Engineer: An arginine on one helix of our target, an EthD domain-containing protein from Hyphomicrobiales, meets two loops of an antibody Fv's light chain.

Target: MARMVVIYPTPENVEAFDRHYFEIHVPLAKKIPGLRKYEVSDGPIATPVGPSSIHRIGTLHFDDLAAIKKAFASPEGQAAAADRRLFAPDDSGVQMFLFDDRDV

Starting Fv: VH: QVQLVQSGAEVKKPGASVKVSCKASGYNIGSSAVNWVRQAPGQGLEWMGWIVAYFINTKYAQKVQGRVTMTADTSTSTAYMDLRSLRSDDTAVYYCARLPLTAKDIEKHVWGQGTTVTVSS VL: DIVMTQTPLSLSVTPGQPASISCKSSQSLENIFIINALYWYLQKPGQPPQLLIYEVSNRFSGVPDRFSGSGSGTDFTLKISRVEAEDVGIYYCMQSLSLPFTFGQGTKVEIK

In silico complex, binder last:
């Protein structure tokens, strides 16, 4: 199994971000081929040392890293990636991590 | 059918400001990026920045950081680029454009006609 | 910033002969999420740039098939199989991988 974790810092316009994310972005992302599960954080994100600067964490599950690469080479993956660049551009502080996982 | 129409030519003195408008028709500018690109006489194309109005997301090129403000009015479908503290090397044609990010949005690619800004004493 | 370097900067071509323009980026224009973030424009005198090629090798609507793009990673090429008088102008490559978007210096193509 592999996953992609997307971490969104608190945006300048939280209402616009959330409306677009759930009304536009999530539906686009659900069309990505090979996507097995899509989870998003619900409500405030806590840290052990105080208030979080993170607004939303999304987790997308795939079979392996190769499946993620293939997914984002597809038209559907490209559309989702382009949409993210509009509401959370690269200089917004958005972070993305891709990794294989295993049971321990 | 999709168009970007820009405001007319401007002549300015060093130290002044200029505000160029870019009106979109055939689509709503709110959820798309409006890019600003300039071209000095006899020179290449230089990206100045962009705005995504709905999210209030802006990015400016380092060369103009601190002197430029990009805004938009979604009710009139009009973007604006305000460049302050003008210098002679700001003399250029200024374009607004919807630049492509993917093949899916390629048919929405469009450039404005350009606005000549001349900065001379 | 990603630097885009075009060669040659000027090209004189006999009508009907081929032309080739190189564009090199200072870093790869590919990552896992964004592939083929390389575009070619033609700017004719007094006009805004017009899109020729998107995503390395795809011709934009209405662009003749004598134009072709190729390349990957950091090395890209625009070819015109048979230059016509209407192909005169300045050609630019552009990357959209990361902000700021950057253009090559331009290649002036003229008929001799």
């Amino acid at each position: 199994m592999a996953r992609m974790v997307v971490i969104y810092p608190t945006p300048e316009n939280v209402e616009a971000f959330d409306r677009h994310y759930f009304e536009i972005h999530v539906p686009l992302a659900k069309k990505i081929p090979g996507l097995r599960k899509y989870e998003v954080s619900d409500g405030p994100i806590a840290t052990p040392v105080g208030p979080s600067s993170i607004h939303r964490i999304g987790t997308l599950h795939f079979d392996d890293l190769a499946a993620i690469k293939k997914a984002f080479a597809s038209p559907e993956g490209q559309a989702a990636a382009a949409d993210r660049r509009l509401f959370a551009p690269d200089d917004s502080g958005v972070q993305m991590f891709l990794f294989d996982d295993r049971d321990v | 059918q999709v168009q970007l129409v820009q405001s007319g030519a401007e002549v300015k003195k060093p130290g002044a400001s200029v505000k160029v408008s870019c009106k979109a028709s055939g689509y709503n500018i709110g959820s798309s990026a409006v890019n600003w690109v300039r071209q000095a006489p006899g020179q290449g194309l230089e990206w100045m920045g962009w705005i995504v109005a709905y999210f209030i997301n802006t990015k400016y090129a380092q060369k103009v950081q601190g002197r430029v403000t990009m805004t938009a009015d979604t009710s009139t479908s009009t973007a604006y680029m305000d460049l302050r503290s003008l210098r002679s090397d700001d003399t250029a044609v200024y374009y607004c454009a919807r630049l492509p990010l993917t093949a899916k949005d390629i048919e929405k690619h469009v450039w404005g006609q350009g606005t000549t800004v001349t900065v001379s004493s | 910033d990603i630097v885009m370097t075009q060669t040659p900067l000027s090209l004189s071509v006999t009508p009907g002969q081929p032309a080739s323009i190189s564009c090199k980026s200072s870093q790869s224009l590919e990552n896992i999420f964004i592939i083929n973030a390389l575009y070619w424009y033609l700017q004719k005198p007094g006009q805004p740039p017009q899109l020729l090629i998107y995503e390395v090798s795809n011709r934009f609507s209405g662009v003749p098939d004598r134009f072709s793009g190729s390349g990957s990673g950091t090395d890209f090429t625009l070819k015109i199989s048979r230059v016509e008088a209407e192909d005169v102008g300045i050609y630019y490559c552009m990357q959209s991988l990361s902000l700021p978007f950057t253009f090559g210096q331009g290649t002036k193509v003229e008929i001799k």

Analyst: Every structure and outcome here is a computed prediction, untested by experiment. Numbering is sequential along each chain. Antibody residues are marked heavy or light, and the rest are the target's.

Engineer: That arginine is Arg85, and light Ile34 in CDR-L1 rests against it. What does light I34E do?

Analyst: Predicted affinity decreases sharply, so the start remains our reference, the best design so far. The mutant cannot be placed reliably on the target. Glutamate might seem a natural partner for arginine, but nonpolar packing may matter more here.

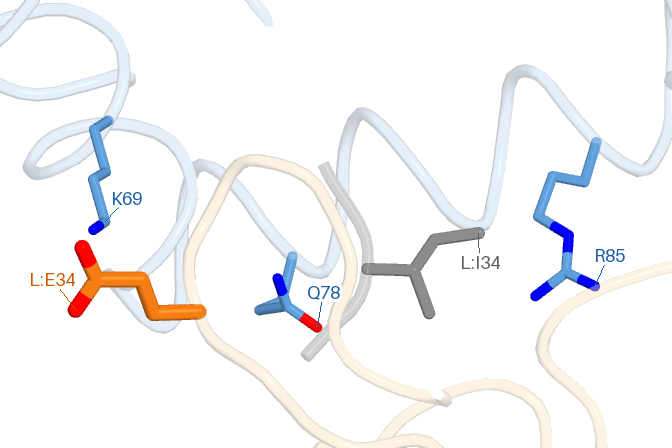
Light I34E laid onto the earlier pose, with the old side chain gray, the new one orange, and target Lys69, Gln78 and Arg85 blue. The close-ups each come from a single predicted structure, whose polar contacts are dashed; the text goes by what most predictions agree on, which may be fewer bonds.

Engineer: Heavy Thr102 in CDR-H3 touches Gln78 and Ala82, while light Ser96 in CDR-L3 makes a backbone hydrogen bond to Arg85. What about heavy T102S/light S96T?

Analyst: Predicted affinity increases, and this mutant becomes the reference. Heavy Ser102 only grazes the helix, and light Thr96 keeps the bond. Removing one methyl may ease crowding, or adding the other may steady a loop, but neither swap is isolated.

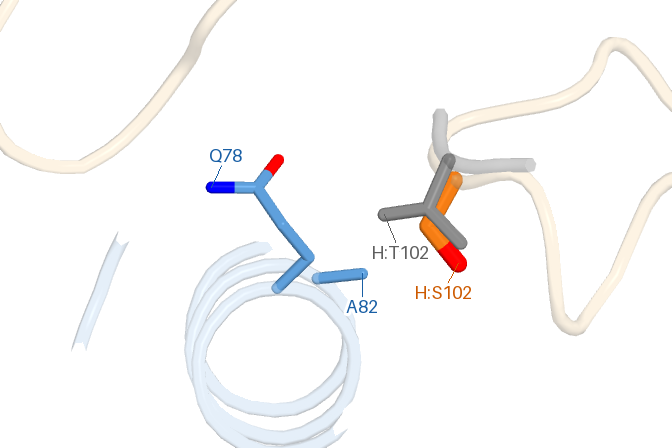
Heavy T102S with target Gln78 and Ala82.

Engineer: Light Leu97 also bonds to Arg85 through its backbone. How does light L97F fare?

Analyst: It increases predicted affinity and is carried forward. The bond persists, while heavy Leu101 loses contact with Leu86. These contacts don't explain the gain; perhaps the ring supports the loop's shape.

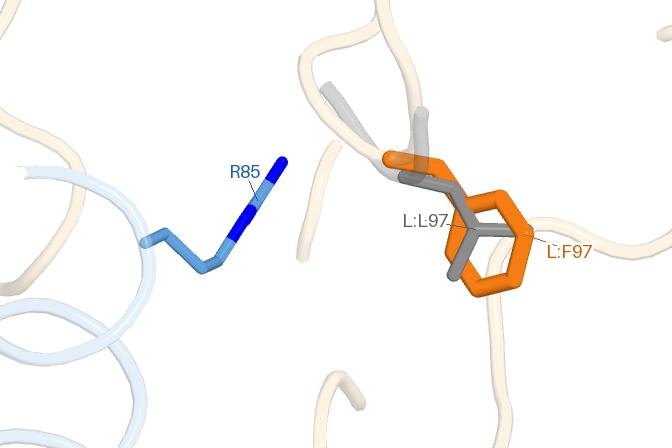
Light L97F with target Arg85.

Engineer: Heavy K59Y/light F97E changes that position along with a CDR-H2 lysine that forms a salt bridge with Asp91. What happens?

Analyst: There is a large decrease in predicted affinity. Heavy Tyr59 touches Asp91 without pairing charges, and light Glu97 loses the backbone bond, only brushing Arg85 and Asp90. The missing bridge, an acid near Asp90, or both could be responsible.

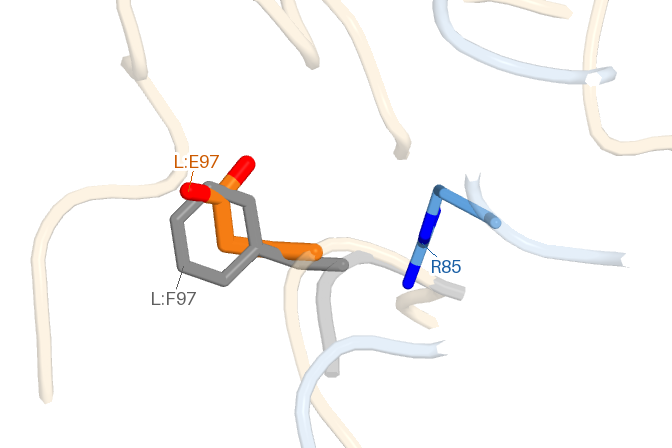
Light F97E with target Arg85.

Engineer: And light F97Y, which adds a hydroxyl to the residue whose backbone holds Arg85?

Analyst: Predicted affinity is about the same, so the reference keeps phenylalanine. The backbone bond survives, and either ring seems to serve.

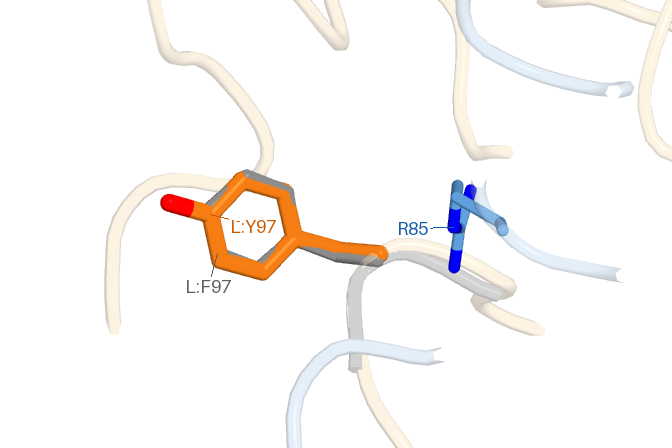
Light F97Y with target Arg85.

Engineer: Light Phe33 sits among Met4, Phe72, Met96 and Leu98, with a backbone hydrogen bond to Gln78. What comes of light F33V?

Analyst: Predicted affinity hardly changes, and the reference stands. Valine retains only Phe72 and the Gln78 bond, and heavy Phe55 loses Ala16. Filling this hydrophobic pocket apparently matters less than its contacts suggest.

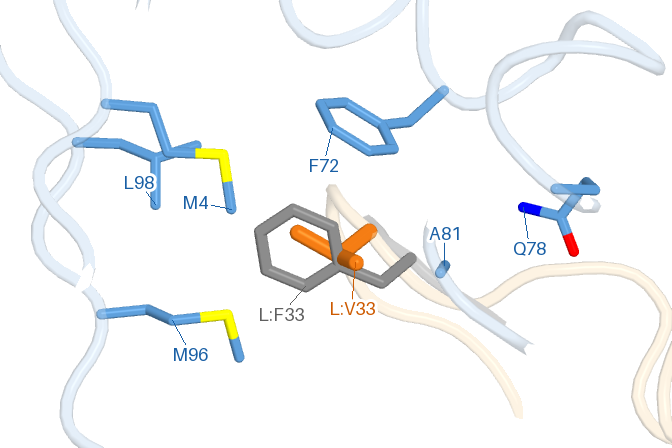
Light F33V with target Met4, Phe72, Gln78, Met96 and Leu98.

Engineer: Light Ile34 lies against Arg85, and light Ile35 against Ala73 and Gln78. What about light I34D/I35H?

Analyst: Predicted affinity decreases steeply. Light His35 keeps both neighbors and adds a hydrogen bond to the Ala73 backbone, but light Asp34 finds no lasting partner, and light Phe33 loses Met4 and its Gln78 bond. I suspect the acid, given light I34E, though histidine may contribute.

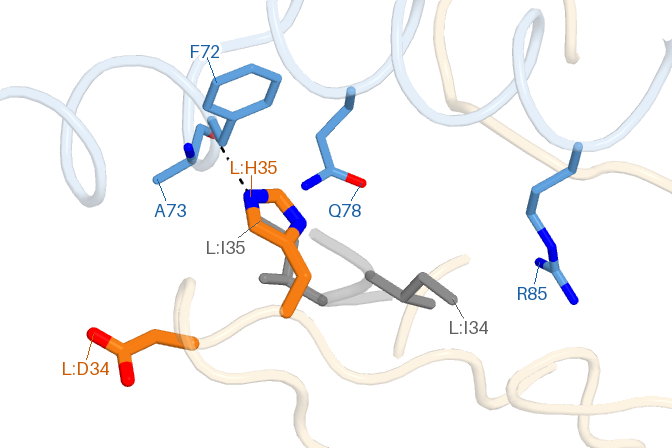
Light I34D/I35H with target Phe72, Ala73, Gln78 and Arg85.

Engineer: Heavy Ile56 just reaches Glu12, and heavy Leu101 leans on Ala82 and Arg85. How does heavy I56H/L101W do?

Analyst: The pair greatly decreases predicted affinity. Heavy His56 packs against Glu12 and heavy Trp101 adds Leu86, while heavy Lys104 leaves Ala79. The bulky indole might displace CDR-H3, but the two swaps can't be separated.

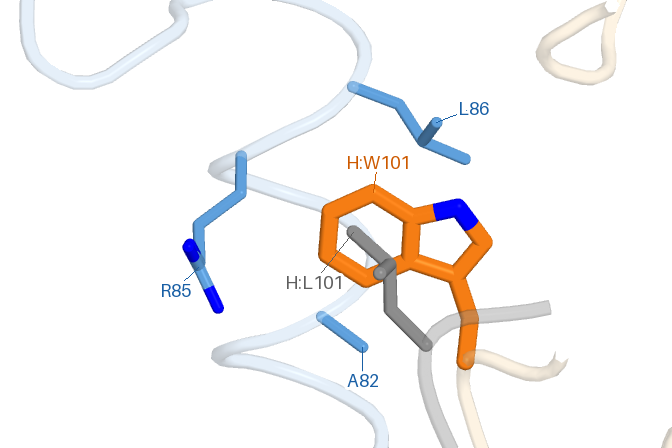
Heavy L101W with target Ala82, Arg85 and Leu86.

Engineer: Back in the pocket where light Phe33 meets Phe72 and the methionines, what does light F33W do?

Analyst: Predicted affinity decreases. Tryptophan keeps the same partners and backbone bond, so the contacts offer no explanation. The larger ring may fit only with strain.

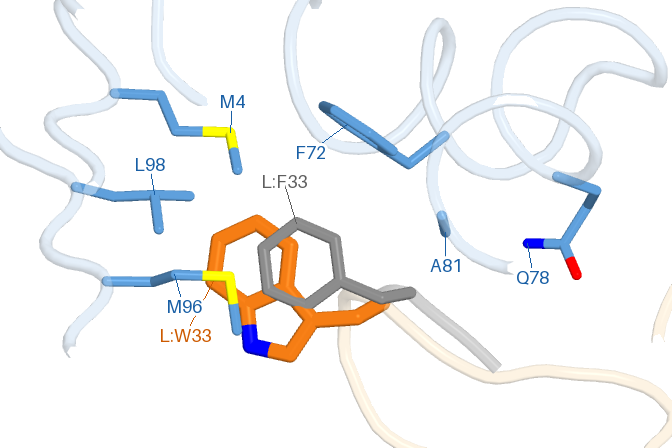
Light F33W with target Met4, Phe72, Gln78, Met96 and Leu98.

Engineer: Light F33Y/I34L alters both that pocket residue and the isoleucine on Arg85. What follows?

Analyst: A decrease in predicted affinity. Light Tyr33 gains Ala81 but loses Leu98 and the Gln78 bond, while light Leu34 still touches Arg85. A hydroxyl may suit the greasy pocket poorly, or leucine's different branching may shift the loop.

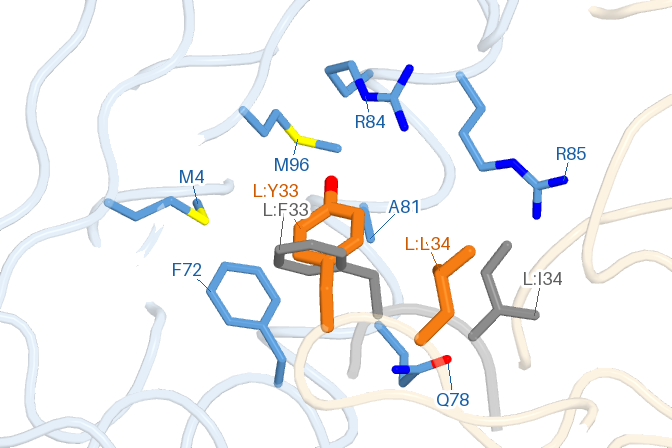
Light F33Y/I34L with target Met4, Phe72, Gln78, Ala81, Arg85 and Met96.

Engineer: What about light F97N, at the phenylalanine whose backbone bonds to Arg85?

Analyst: This swap decreases predicted affinity. Asparagine only skims Arg85 and Asp90, the bond disappears, and heavy Leu101 shifts from Arg85 to Leu86. That fits the idea that a large, mostly nonpolar side chain positions this backbone.

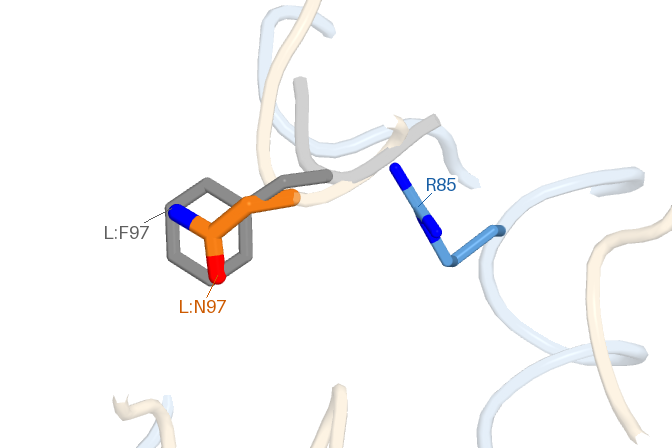
Light F97N with target Arg85.

Engineer: And light I34T, replacing the isoleucine that lies along Arg85?

Analyst: Predicted affinity decreases here too. Threonine makes only glancing contact with Gln78 and Arg85. It branches like isoleucine but probably offers too little nonpolar surface.

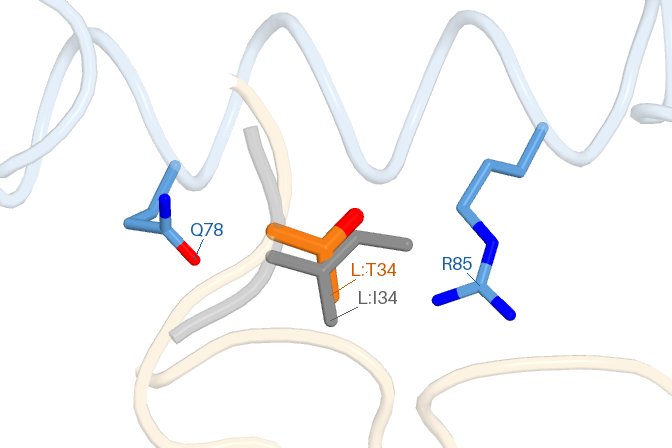
Light I34T with target Gln78 and Arg85.

Engineer: Heavy Tyr54 in CDR-H2 touches Ala16 and Arg19 and hydrogen-bonds to the latter. What does heavy Y54D give?

Analyst: An increase in predicted affinity, making this the new reference. Aspartate scarcely reaches Asn13 and Ala16 and forms no salt bridge with Arg19, so direct contacts don't account for it. A small polar residue may simply sit more comfortably at this edge.

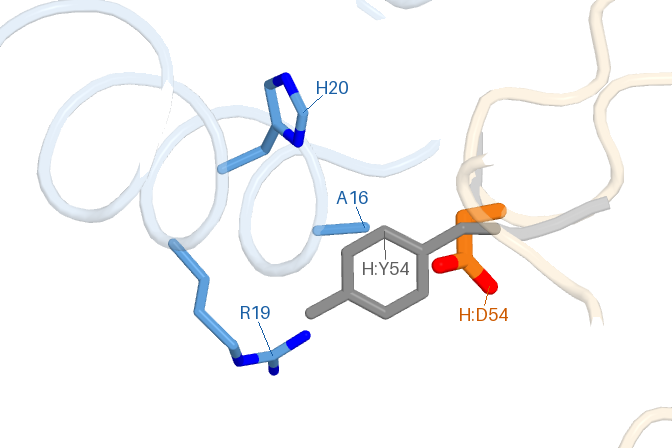
Heavy Y54D with target Ala16, Arg19 and His20.

Engineer: Heavy Ser102 grazes Gln78, Ala79 and Ala82. How about heavy S102D?

Analyst: Predicted affinity decreases. Aspartate holds no stable contact with the target, although heavy Leu101 regains Leu86. An unpaired charge beside these alanines is plausibly costly.

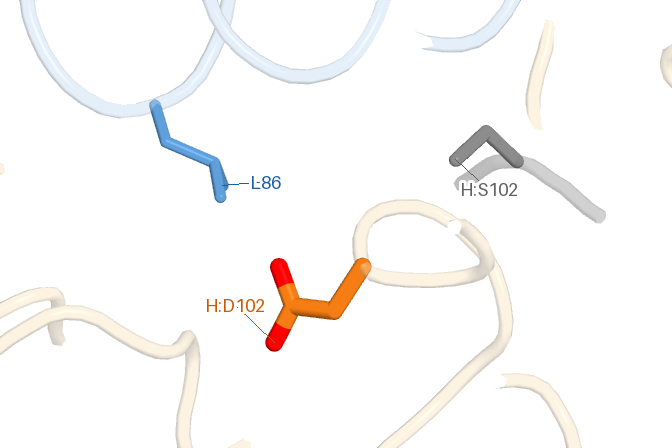
Heavy S102D with target Leu86, the old binder laid onto the new pose.

Engineer: Heavy Lys104 rests on Leu28 and Ala79. What happens with heavy K104L?

Analyst: Predicted affinity stays roughly level, and the reference keeps lysine. Leucine touches Pro75 and Ala79, which suggests that hydrocarbon packing suffices without the charge.

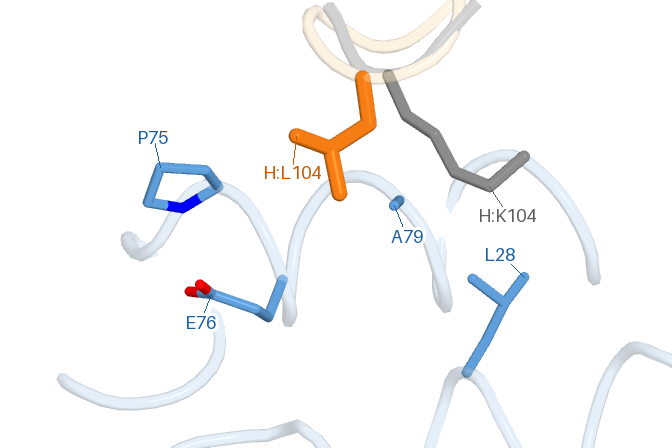
Heavy K104L with target Leu28, Pro75, Glu76 and Ala79.

Engineer: Heavy Lys59 packs against Asp91 and pairs with its charge. What does heavy K59D do?

Analyst: It decreases predicted affinity sharply. Two acids now sit close together, so repulsion likely replaces the salt bridge's attraction.

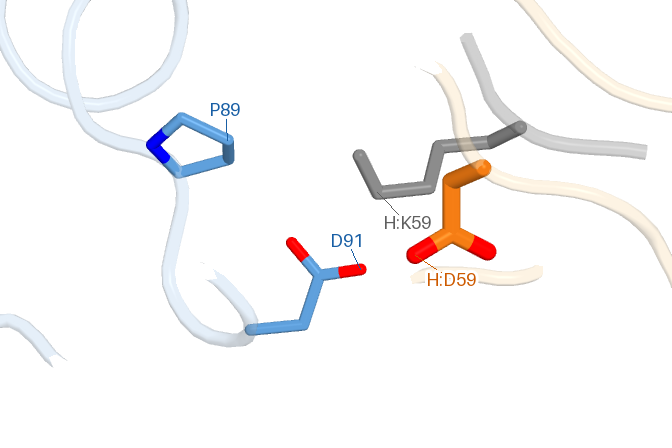
Heavy K59D with target Pro89 and Asp91.

Engineer: Heavy Asp54 brushes Asn13 and Ala16, and light Phe97 has its backbone bond to Arg85. What about heavy D54I/light F97Y?

Analyst: Predicted affinity decreases. Light Tyr97 keeps the bond and heavy Ile54 makes only faint contacts, while heavy Val52 loses Leu86 and heavy Ile56 loses Glu12. Since light F97Y alone is neutral on an earlier reference, isoleucine unsettling CDR-H2 is the likelier cause.

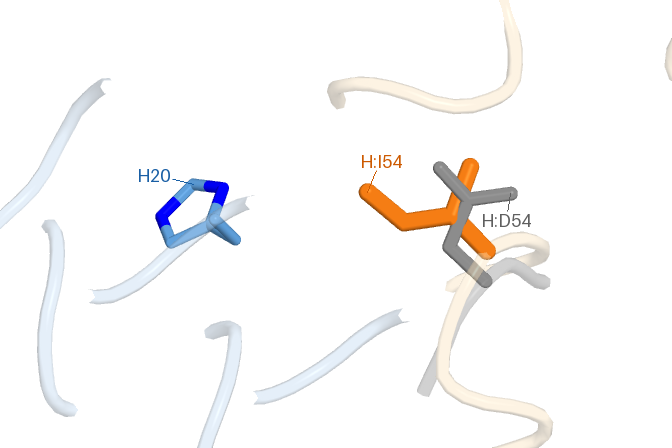
Heavy D54I with target His20.

Engineer: And heavy K59D/S102T, changing the lysine paired with Asp91 and the serine skimming Gln78, Ala79 and Ala82?

Analyst: The decrease in predicted affinity is large. Heavy Thr102 packs against Ala82, but heavy Asp59 again faces Asp91. The charge reversal is strongly unfavorable alone, so it probably dominates.

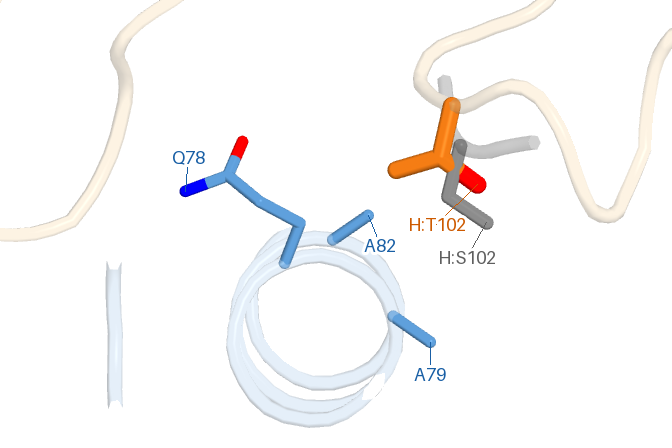
Heavy S102T with target Gln78, Ala79 and Ala82.

Engineer: Which design comes out best overall?

Analyst: The reference carrying heavy Y54D/T102S and light S96T/L97F. Predicted affinity increases greatly over the start, and the interface is modelled with confidence.

Its sequence: VH: QVQLVQSGAEVKKPGASVKVSCKASGYNIGSSAVNWVRQAPGQGLEWMGWIVADFINTKYAQKVQGRVTMTADTSTSTAYMDLRSLRSDDTAVYYCARLPLSAKDIEKHVWGQGTTVTVSS VL: DIVMTQTPLSLSVTPGQPASISCKSSQSLENIFIINALYWYLQKPGQPPQLLIYEVSNRFSGVPDRFSGSGSGTDFTLKISRVEAEDVGIYYCMQTFSLPFTFGQGTKVEIK

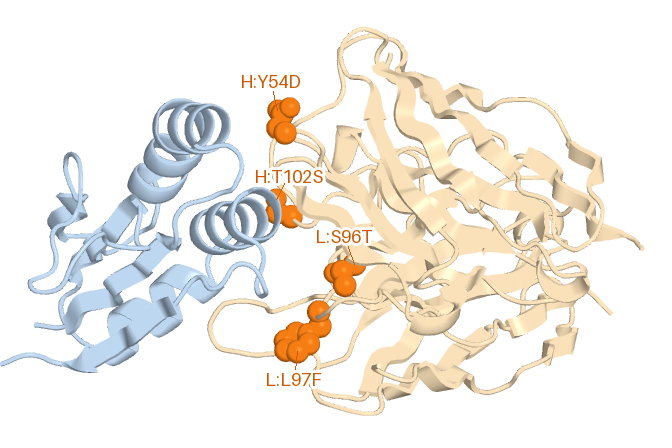
The final complex, with the target pale blue, the binder pale orange, and side chains that differ from the start as orange spheres.

Engineer: So what does this target want from a binder?

Analyst: The predictions favor surrounding Arg85 with nonpolar packing from light Ile34 and heavy Leu101, plus backbone bonds from light Thr96 and a phenylalanine or tyrosine at light 97. They also favor a positive charge, heavy Lys59, opposite Asp91. Heavy Trp50, Val52, Phe55 and Asn57 gather around Leu86, though no swap tests them.

The hydrophobic pocket accepts phenylalanine or valine at light 33, and heavy 104 takes lysine or leucine. Small polar residues are favored at heavy 54, as aspartate, and perhaps at heavy 102, as serine, whose gain comes only in a pair. The predictions argue against acids at light 34, heavy 59 and heavy 102, short polar residues at light 34 and 97, and tryptophan in the pocket.